# Mutating a minibinder against a Kribbella acetyltransferase

The binder covered a patch of β-strands, with an adjoining loop and helix, on a putative GNAT family acetyltransferase from Kribbella. The patch mixed nonpolar side chains with histidines and arginines. All structures and binding outcomes described here were computed, and none was measured.

Target sequence: MDNDDVTVADAPEHHRYEARDASGALMGIATYRRTSDHITFLHTETMPEFQGRGVAGKVARQSLEDARAAGIKVRPACPYYIQYFEKHPEYADLLEGVAS

Starting binder, 75 residues: SEEELYKEAEKEIEELAKEAEKYGFDKEEVKEILESNLRSFRRFGLSLDRFRENLEDFKEYYKILYEEAKKEAER

At the outset, the binder's second helix lay against target H43, P79, I82 and Q83, and its third ran across target H15, T31, R33, L42, R75 and A77. Each round mutated the current lead, initially the starting binder, and was compared with it.

## Round 1: N54→D + D57→V + E60→G

Predicted binding with N54→D + D57→V + E60→G worsened, and the variant could not be placed reliably on the target. In the third helix, binder N54 had hydrogen-bonded to target R75 and touched A77, while D57 and E60 had met target R33, D57 through a salt bridge. Removing both acids near that arginine may have been costly, but the three effects could not be separated.

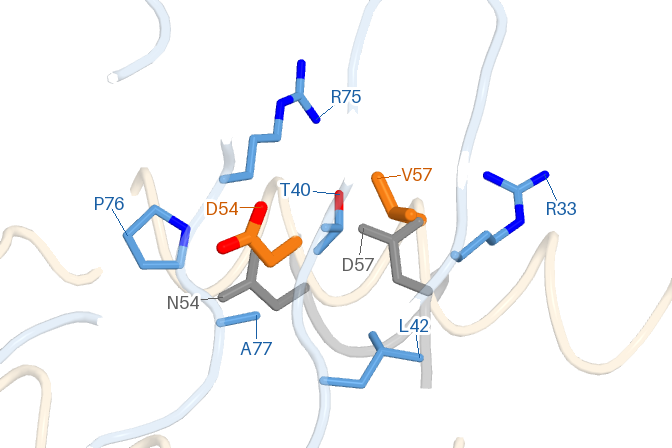
Binder D57→V and N54→D near target R33, T40, L42, R75 and A77, with old side chains gray, new ones orange and target residues blue. In every panel, a dashed line is a polar contact in that particular model; the description keeps to bonds found in a majority of the models.

## Round 2: E53→P + E60→D + R75→Q

The binder was changed by E53→P + E60→D + R75→Q, and predicted binding was enhanced. Binder E53 had grazed target R75, whereas proline made no lasting contact; the shorter D60 stayed against target R33; and the binder's own terminal residue 75 had no stable contact in either form.

Elsewhere, binder N54 gained a hydrogen bond to the backbone of target L42, L65 reached H15, I64 moved from H15 to R33, and D57 lost its packing against R33. No single mutation could be credited, and all three were carried forward.

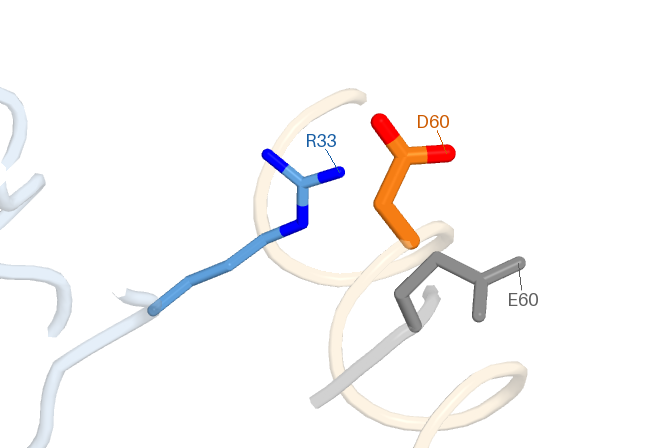
Binder E60→D beside target R33.

## Round 3: N54→Y + D60→Q + E68→Y

After N54→Y + D60→Q + E68→Y, modelled binding was reduced, with no dependable placement. Binder N54 had hydrogen-bonded to the target backbone at L42 and A77, D60 had rested against R33, and E68 had hydrogen-bonded to H15. Tyrosine bulk or the loss of two negative charges could have been responsible.

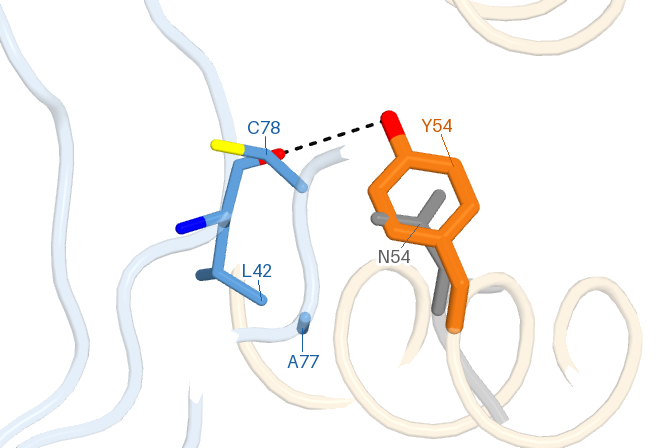
Binder N54→Y near target L42, A77 and C78.

## Round 4: L65→G

With L65→G included, the binder was expected to underperform the current lead. Binder L65, in the third helix, had leaned on target H15; without it, the binding arrangement was uncertain. Glycine offers no side chain to cover the ring and tends to destabilize helices, and either effect may have mattered.

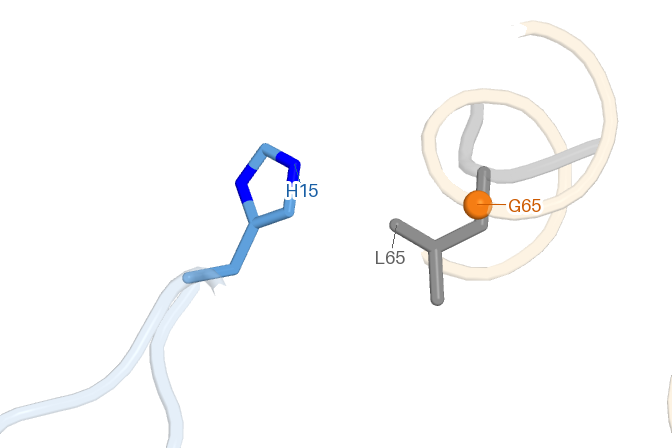
Binder L65→G near target H15, with the variant laid onto the earlier design's pose.

## Round 5: E10→K

The E10→K variant was predicted to bind about as well as the current lead. Neither residue at this first-helix position held a contact with the target, which probably explains why the charge reversal was tolerated. It was not retained.

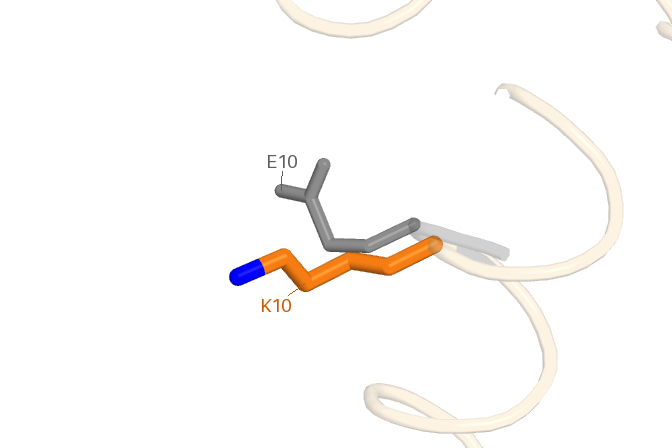
Binder E10→K, with no target residue close enough to be drawn.

## Round 6: I33→H + E68→Y

I33→H + E68→Y was flagged as probably far looser in the model than the current lead, and no convincing complex emerged. Binder I33, in the second helix, had lain against target H43, and E68 had hydrogen-bonded to H15. Both histidine contacts were thus altered together, leaving the cause unresolved.

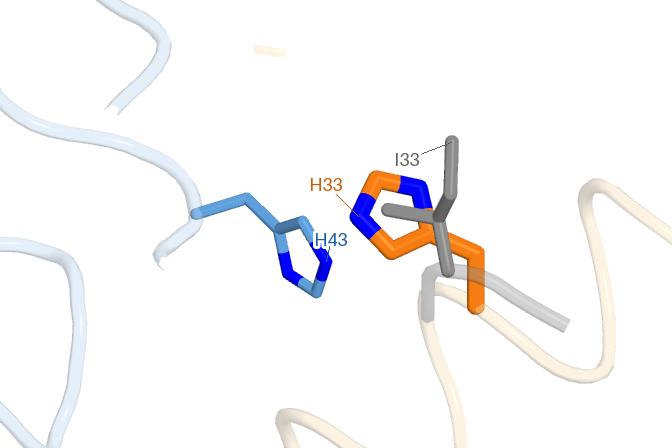
Binder I33→H beside target H43.

## Round 7: N54→I

Predicted binding with N54→I improved. Binder residue 54 exchanged its hydrogen bonds to the target backbone at L42 and A77 for packing against R75 and A77. Isoleucine plausibly suited the alanine's methyl group and the arginine's hydrocarbon stem.

The binder also shifted. F44 gained contacts with target I82 and E86, N37 left H43 and P79 for A77, and F41 left P79. The mutation was carried forward.

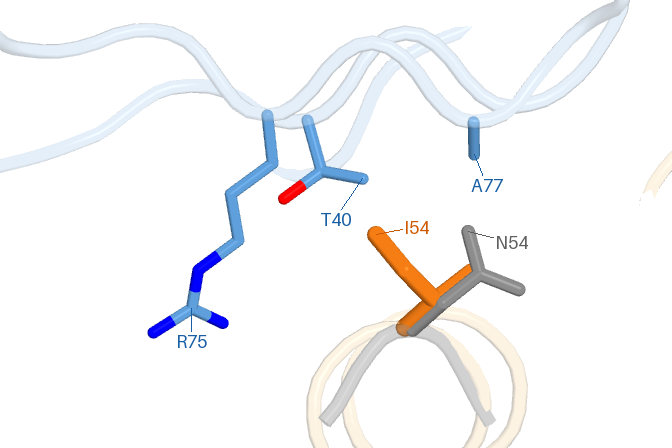
Binder N54→I near target T40, R75 and A77, with the old binder laid onto the new pose.

## Round 8: E68→R

The binder was changed by E68→R, and a large impairment of binding was predicted. Binder E68 had both touched and hydrogen-bonded to target H15, whereas the arginine variant had no well-defined position on the target. The histidine may favor a hydrogen-bond acceptor, a role that arginine's side chain cannot fill.

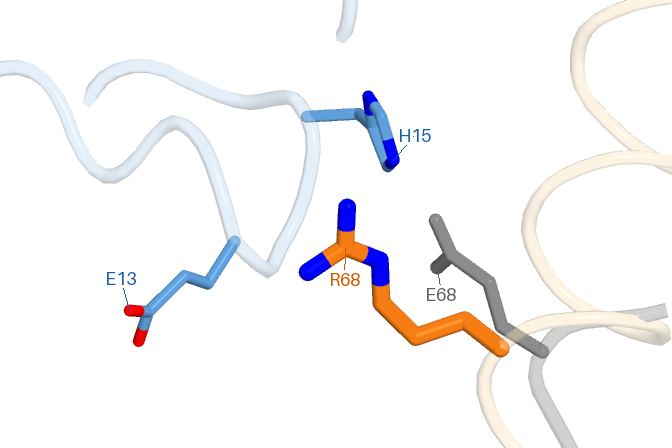
Binder E68→R near target E13 and H15.

## Round 9: I54→L

After I54→L, computed binding was reduced. Leucine still met target R75 and A77, and binder F58 gained contact with A77, but D57 lost a hydrogen bond to target H38. Because the two isomers are similarly nonpolar, the preference probably reflected shape, with isoleucine's β-branch fitting better.

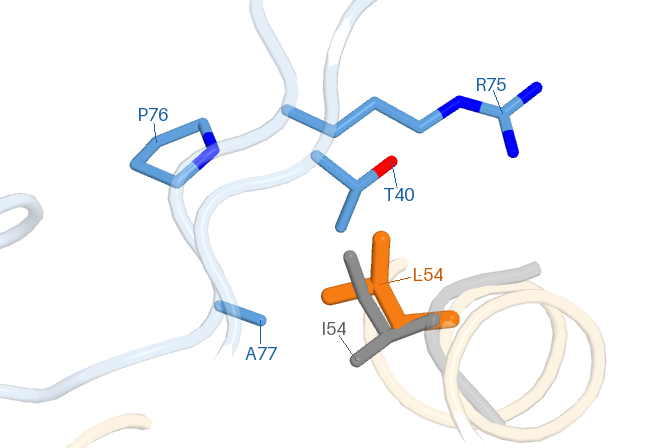
Binder I54→L near target T40, R75, P76 and A77.

## Round 10: D57→G + Y61→W

With D57→G + Y61→W included, the binder was expected to fall far behind the current lead, and its placement was unreliable. In the lead, binder D57 touched target R33 and T40, hydrogen-bonded to H38 and T40, and formed a salt bridge with R75. Binder Y61 covered target H15, T31 and L42. Glycine could not supply those polar bonds, and tryptophan may have been too large, although neither was tested alone.

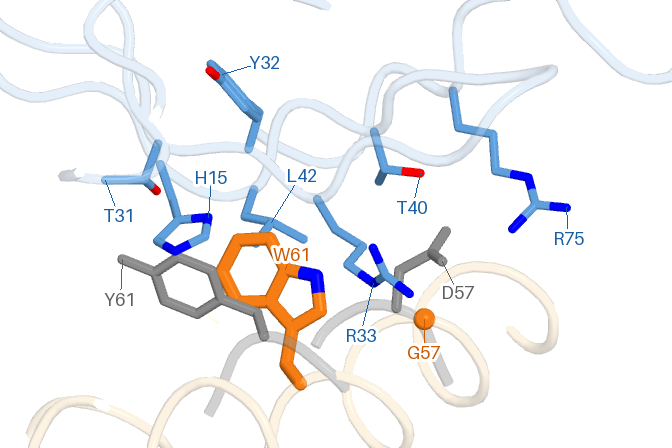
Binder Y61→W and D57→G near target H15, T31, R33, T40, L42 and R75, with the variant laid onto the earlier design's pose.

## Round 11: I33→T

The I33→T variant was a worse predicted binder than the current lead. Isoleucine had rested against target H43, but threonine only brushed L42, and binder Y61 lost contact with H15. The smaller, more polar side chain apparently covered too little of H43.

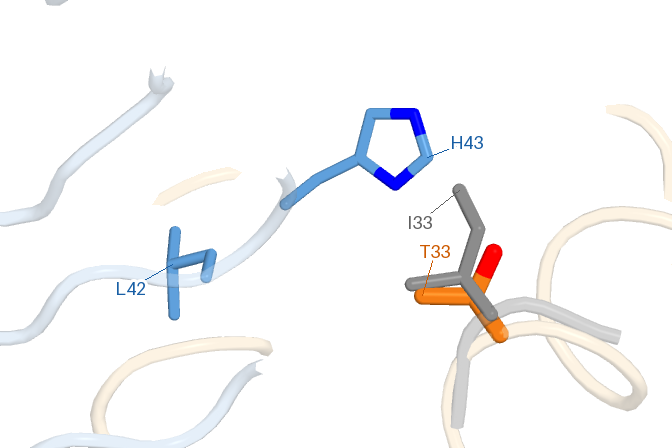
Binder I33→T near target L42 and H43.

## Round 12: D57→H

D57→H was flagged as probably much looser in the model than the current lead. Histidine touched only target A77, giving up the aspartate's contacts with R33, H38, T40 and R75. The binder shifted, bringing N37, F41 and F44 onto target P79, while N37 left A77 and F44 left I82 and E86. This suggested that a small acid was needed amid the arginines and hydrogen-bond donors.

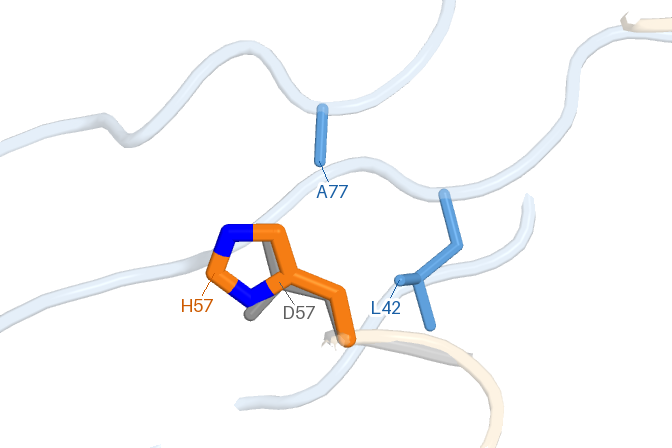
Binder D57→H near target L42 and A77, with the old binder laid onto the new pose.

## Round 13: E68→L

Predicted binding with E68→L worsened sharply. Leucine only skimmed target E13 and H15, and a new contact between binder I64 and H15 did not compensate. Together with the arginine result and the two tyrosine-containing variants, this pointed to the importance of glutamate's hydrogen bond to H15.

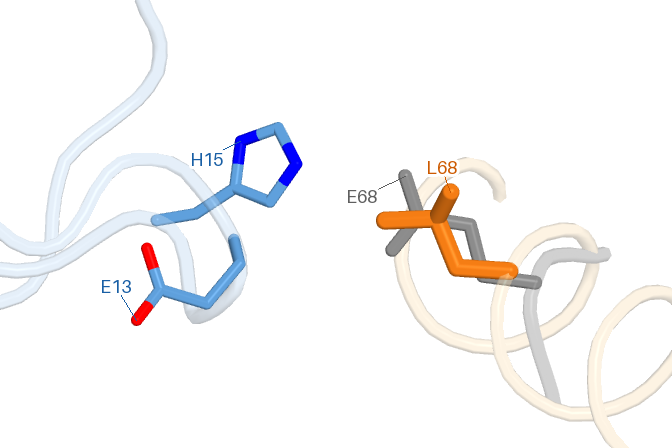
Binder E68→L near target E13 and H15.

## Round 14: F58→L

The binder was changed by F58→L, and predicted binding was severely impaired. Binder F58, in the third helix, had sat against target L42; with leucine, no trustworthy arrangement was found. The larger aromatic ring may have been needed to fill this nonpolar space or to support the binder's own fold.

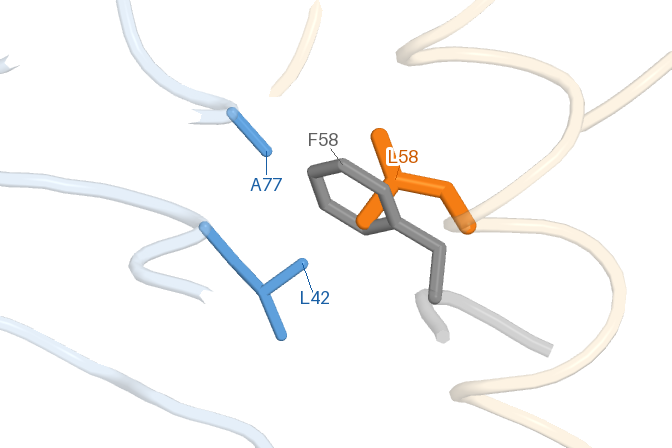
Binder F58→L near target L42 and A77.

## Round 15: S40→A

After S40→A, modelled binding was improved. Both serine and alanine at this second-helix position touched target P79, so the contacts alone did not explain the gain. A methyl group may suit the nonpolar proline ring better than a hydroxyl, and alanine also favors helices. The mutation was kept.

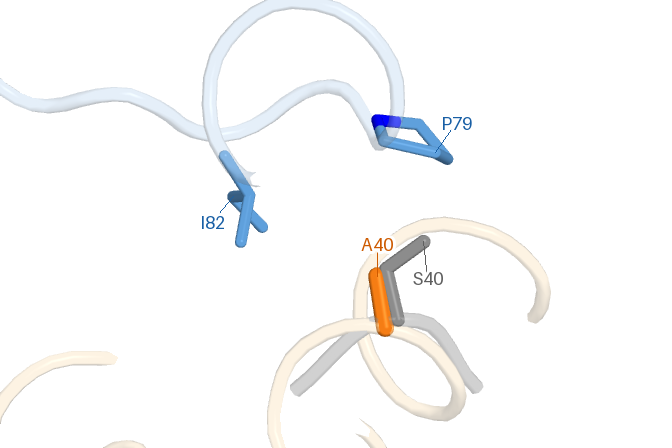
Binder S40→A near target P79 and I82.

## Round 16: N37→S

With N37→S included, the binder was expected to outbind the current lead. Asparagine in the second helix had simply touched target A77, whereas serine hydrogen-bonded to its backbone, and binder F58 also reached A77. The shorter side chain probably allowed a closer fit against this loop. It was carried forward.

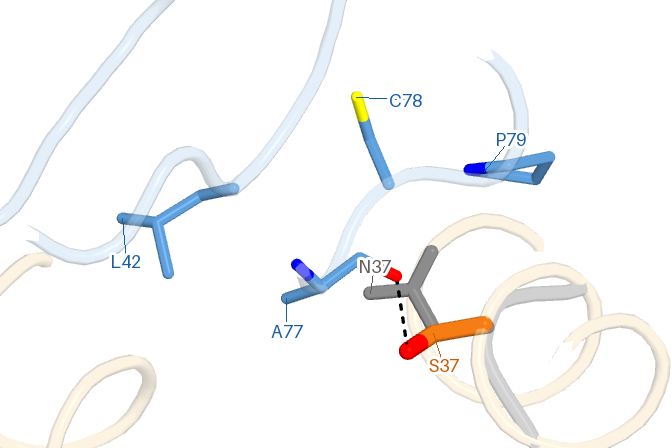
Binder N37→S near target L42, A77, C78 and P79.

## Round 17: K22→G + K59→R

The K22→G + K59→R variant was a better predicted binder than the current lead. Neither binder position, in the first and third helices respectively, made a persistent target contact before or after, so the contacts left the gain unexplained. Both mutations were retained.

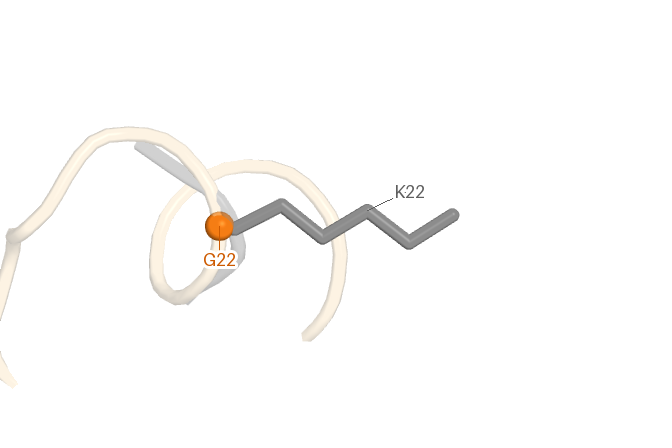
Binder K22→G, with no target residue close enough to be drawn.

## Round 18: I33→T

I33→T, repeated on the updated lead, was flagged as probably far looser in the model. Isoleucine's packing against target H43 gave way to marginal contact with L42 and H43. Binder A40 gained target I82, but L65 lost H15. As in round 11, threonine seemed too small or too polar here.

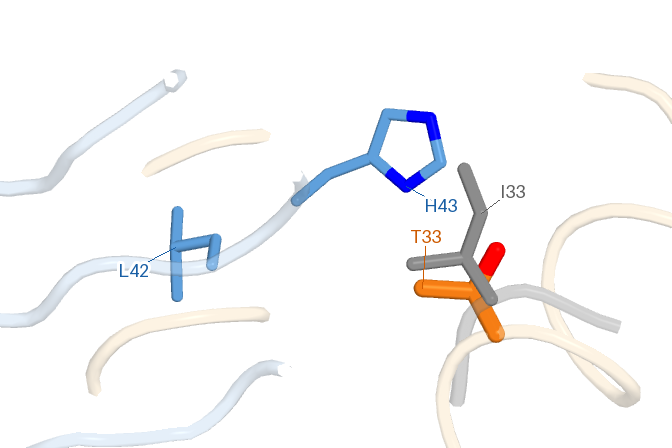
Binder I33→T near target L42 and H43.

## The final design

The best design came from round 17 and carried K22→G + N37→S + S40→A + E53→P + N54→I + K59→R + E60→D + R75→Q. It was predicted to bind far better than the starting binder, with a confidently modelled interface.

Final sequence: SEEELYKEAEKEIEELAKEAEGYGFDKEEVKEILESSLRAFRRFGLSLDRFRPILEDFRDYYKILYEEAKKEAEQ

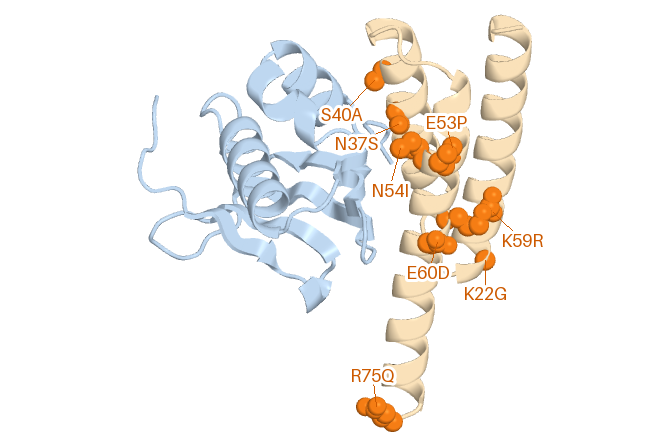
The final complex, with the target pale blue, the binder pale orange and side chains that differ from the start shown as orange spheres.

## What the target wants from a binder

The predictions favored two acidic anchors on the binder: D57 among target R33, H38, T40 and R75, and E68 at target H15. They also favored well-fitted nonpolar side chains, namely I33 against target H43, I54 against R75 and A77, F58 against L42 and A77, and L65 against H15. Small residues did best beside target A77 and P79, with S37 bonding to the A77 backbone and A40 meeting the proline.

Binder Y61 lay over target H15, T31 and L42, D60 and I64 met R33, and F41, F44 and L46 gathered around I82, although their individual contributions were not isolated.

The predictions argued against replacing either acidic anchor, shrinking the side chains at binder positions 33, 58 or 65, or exchanging isoleucine for leucine at 54.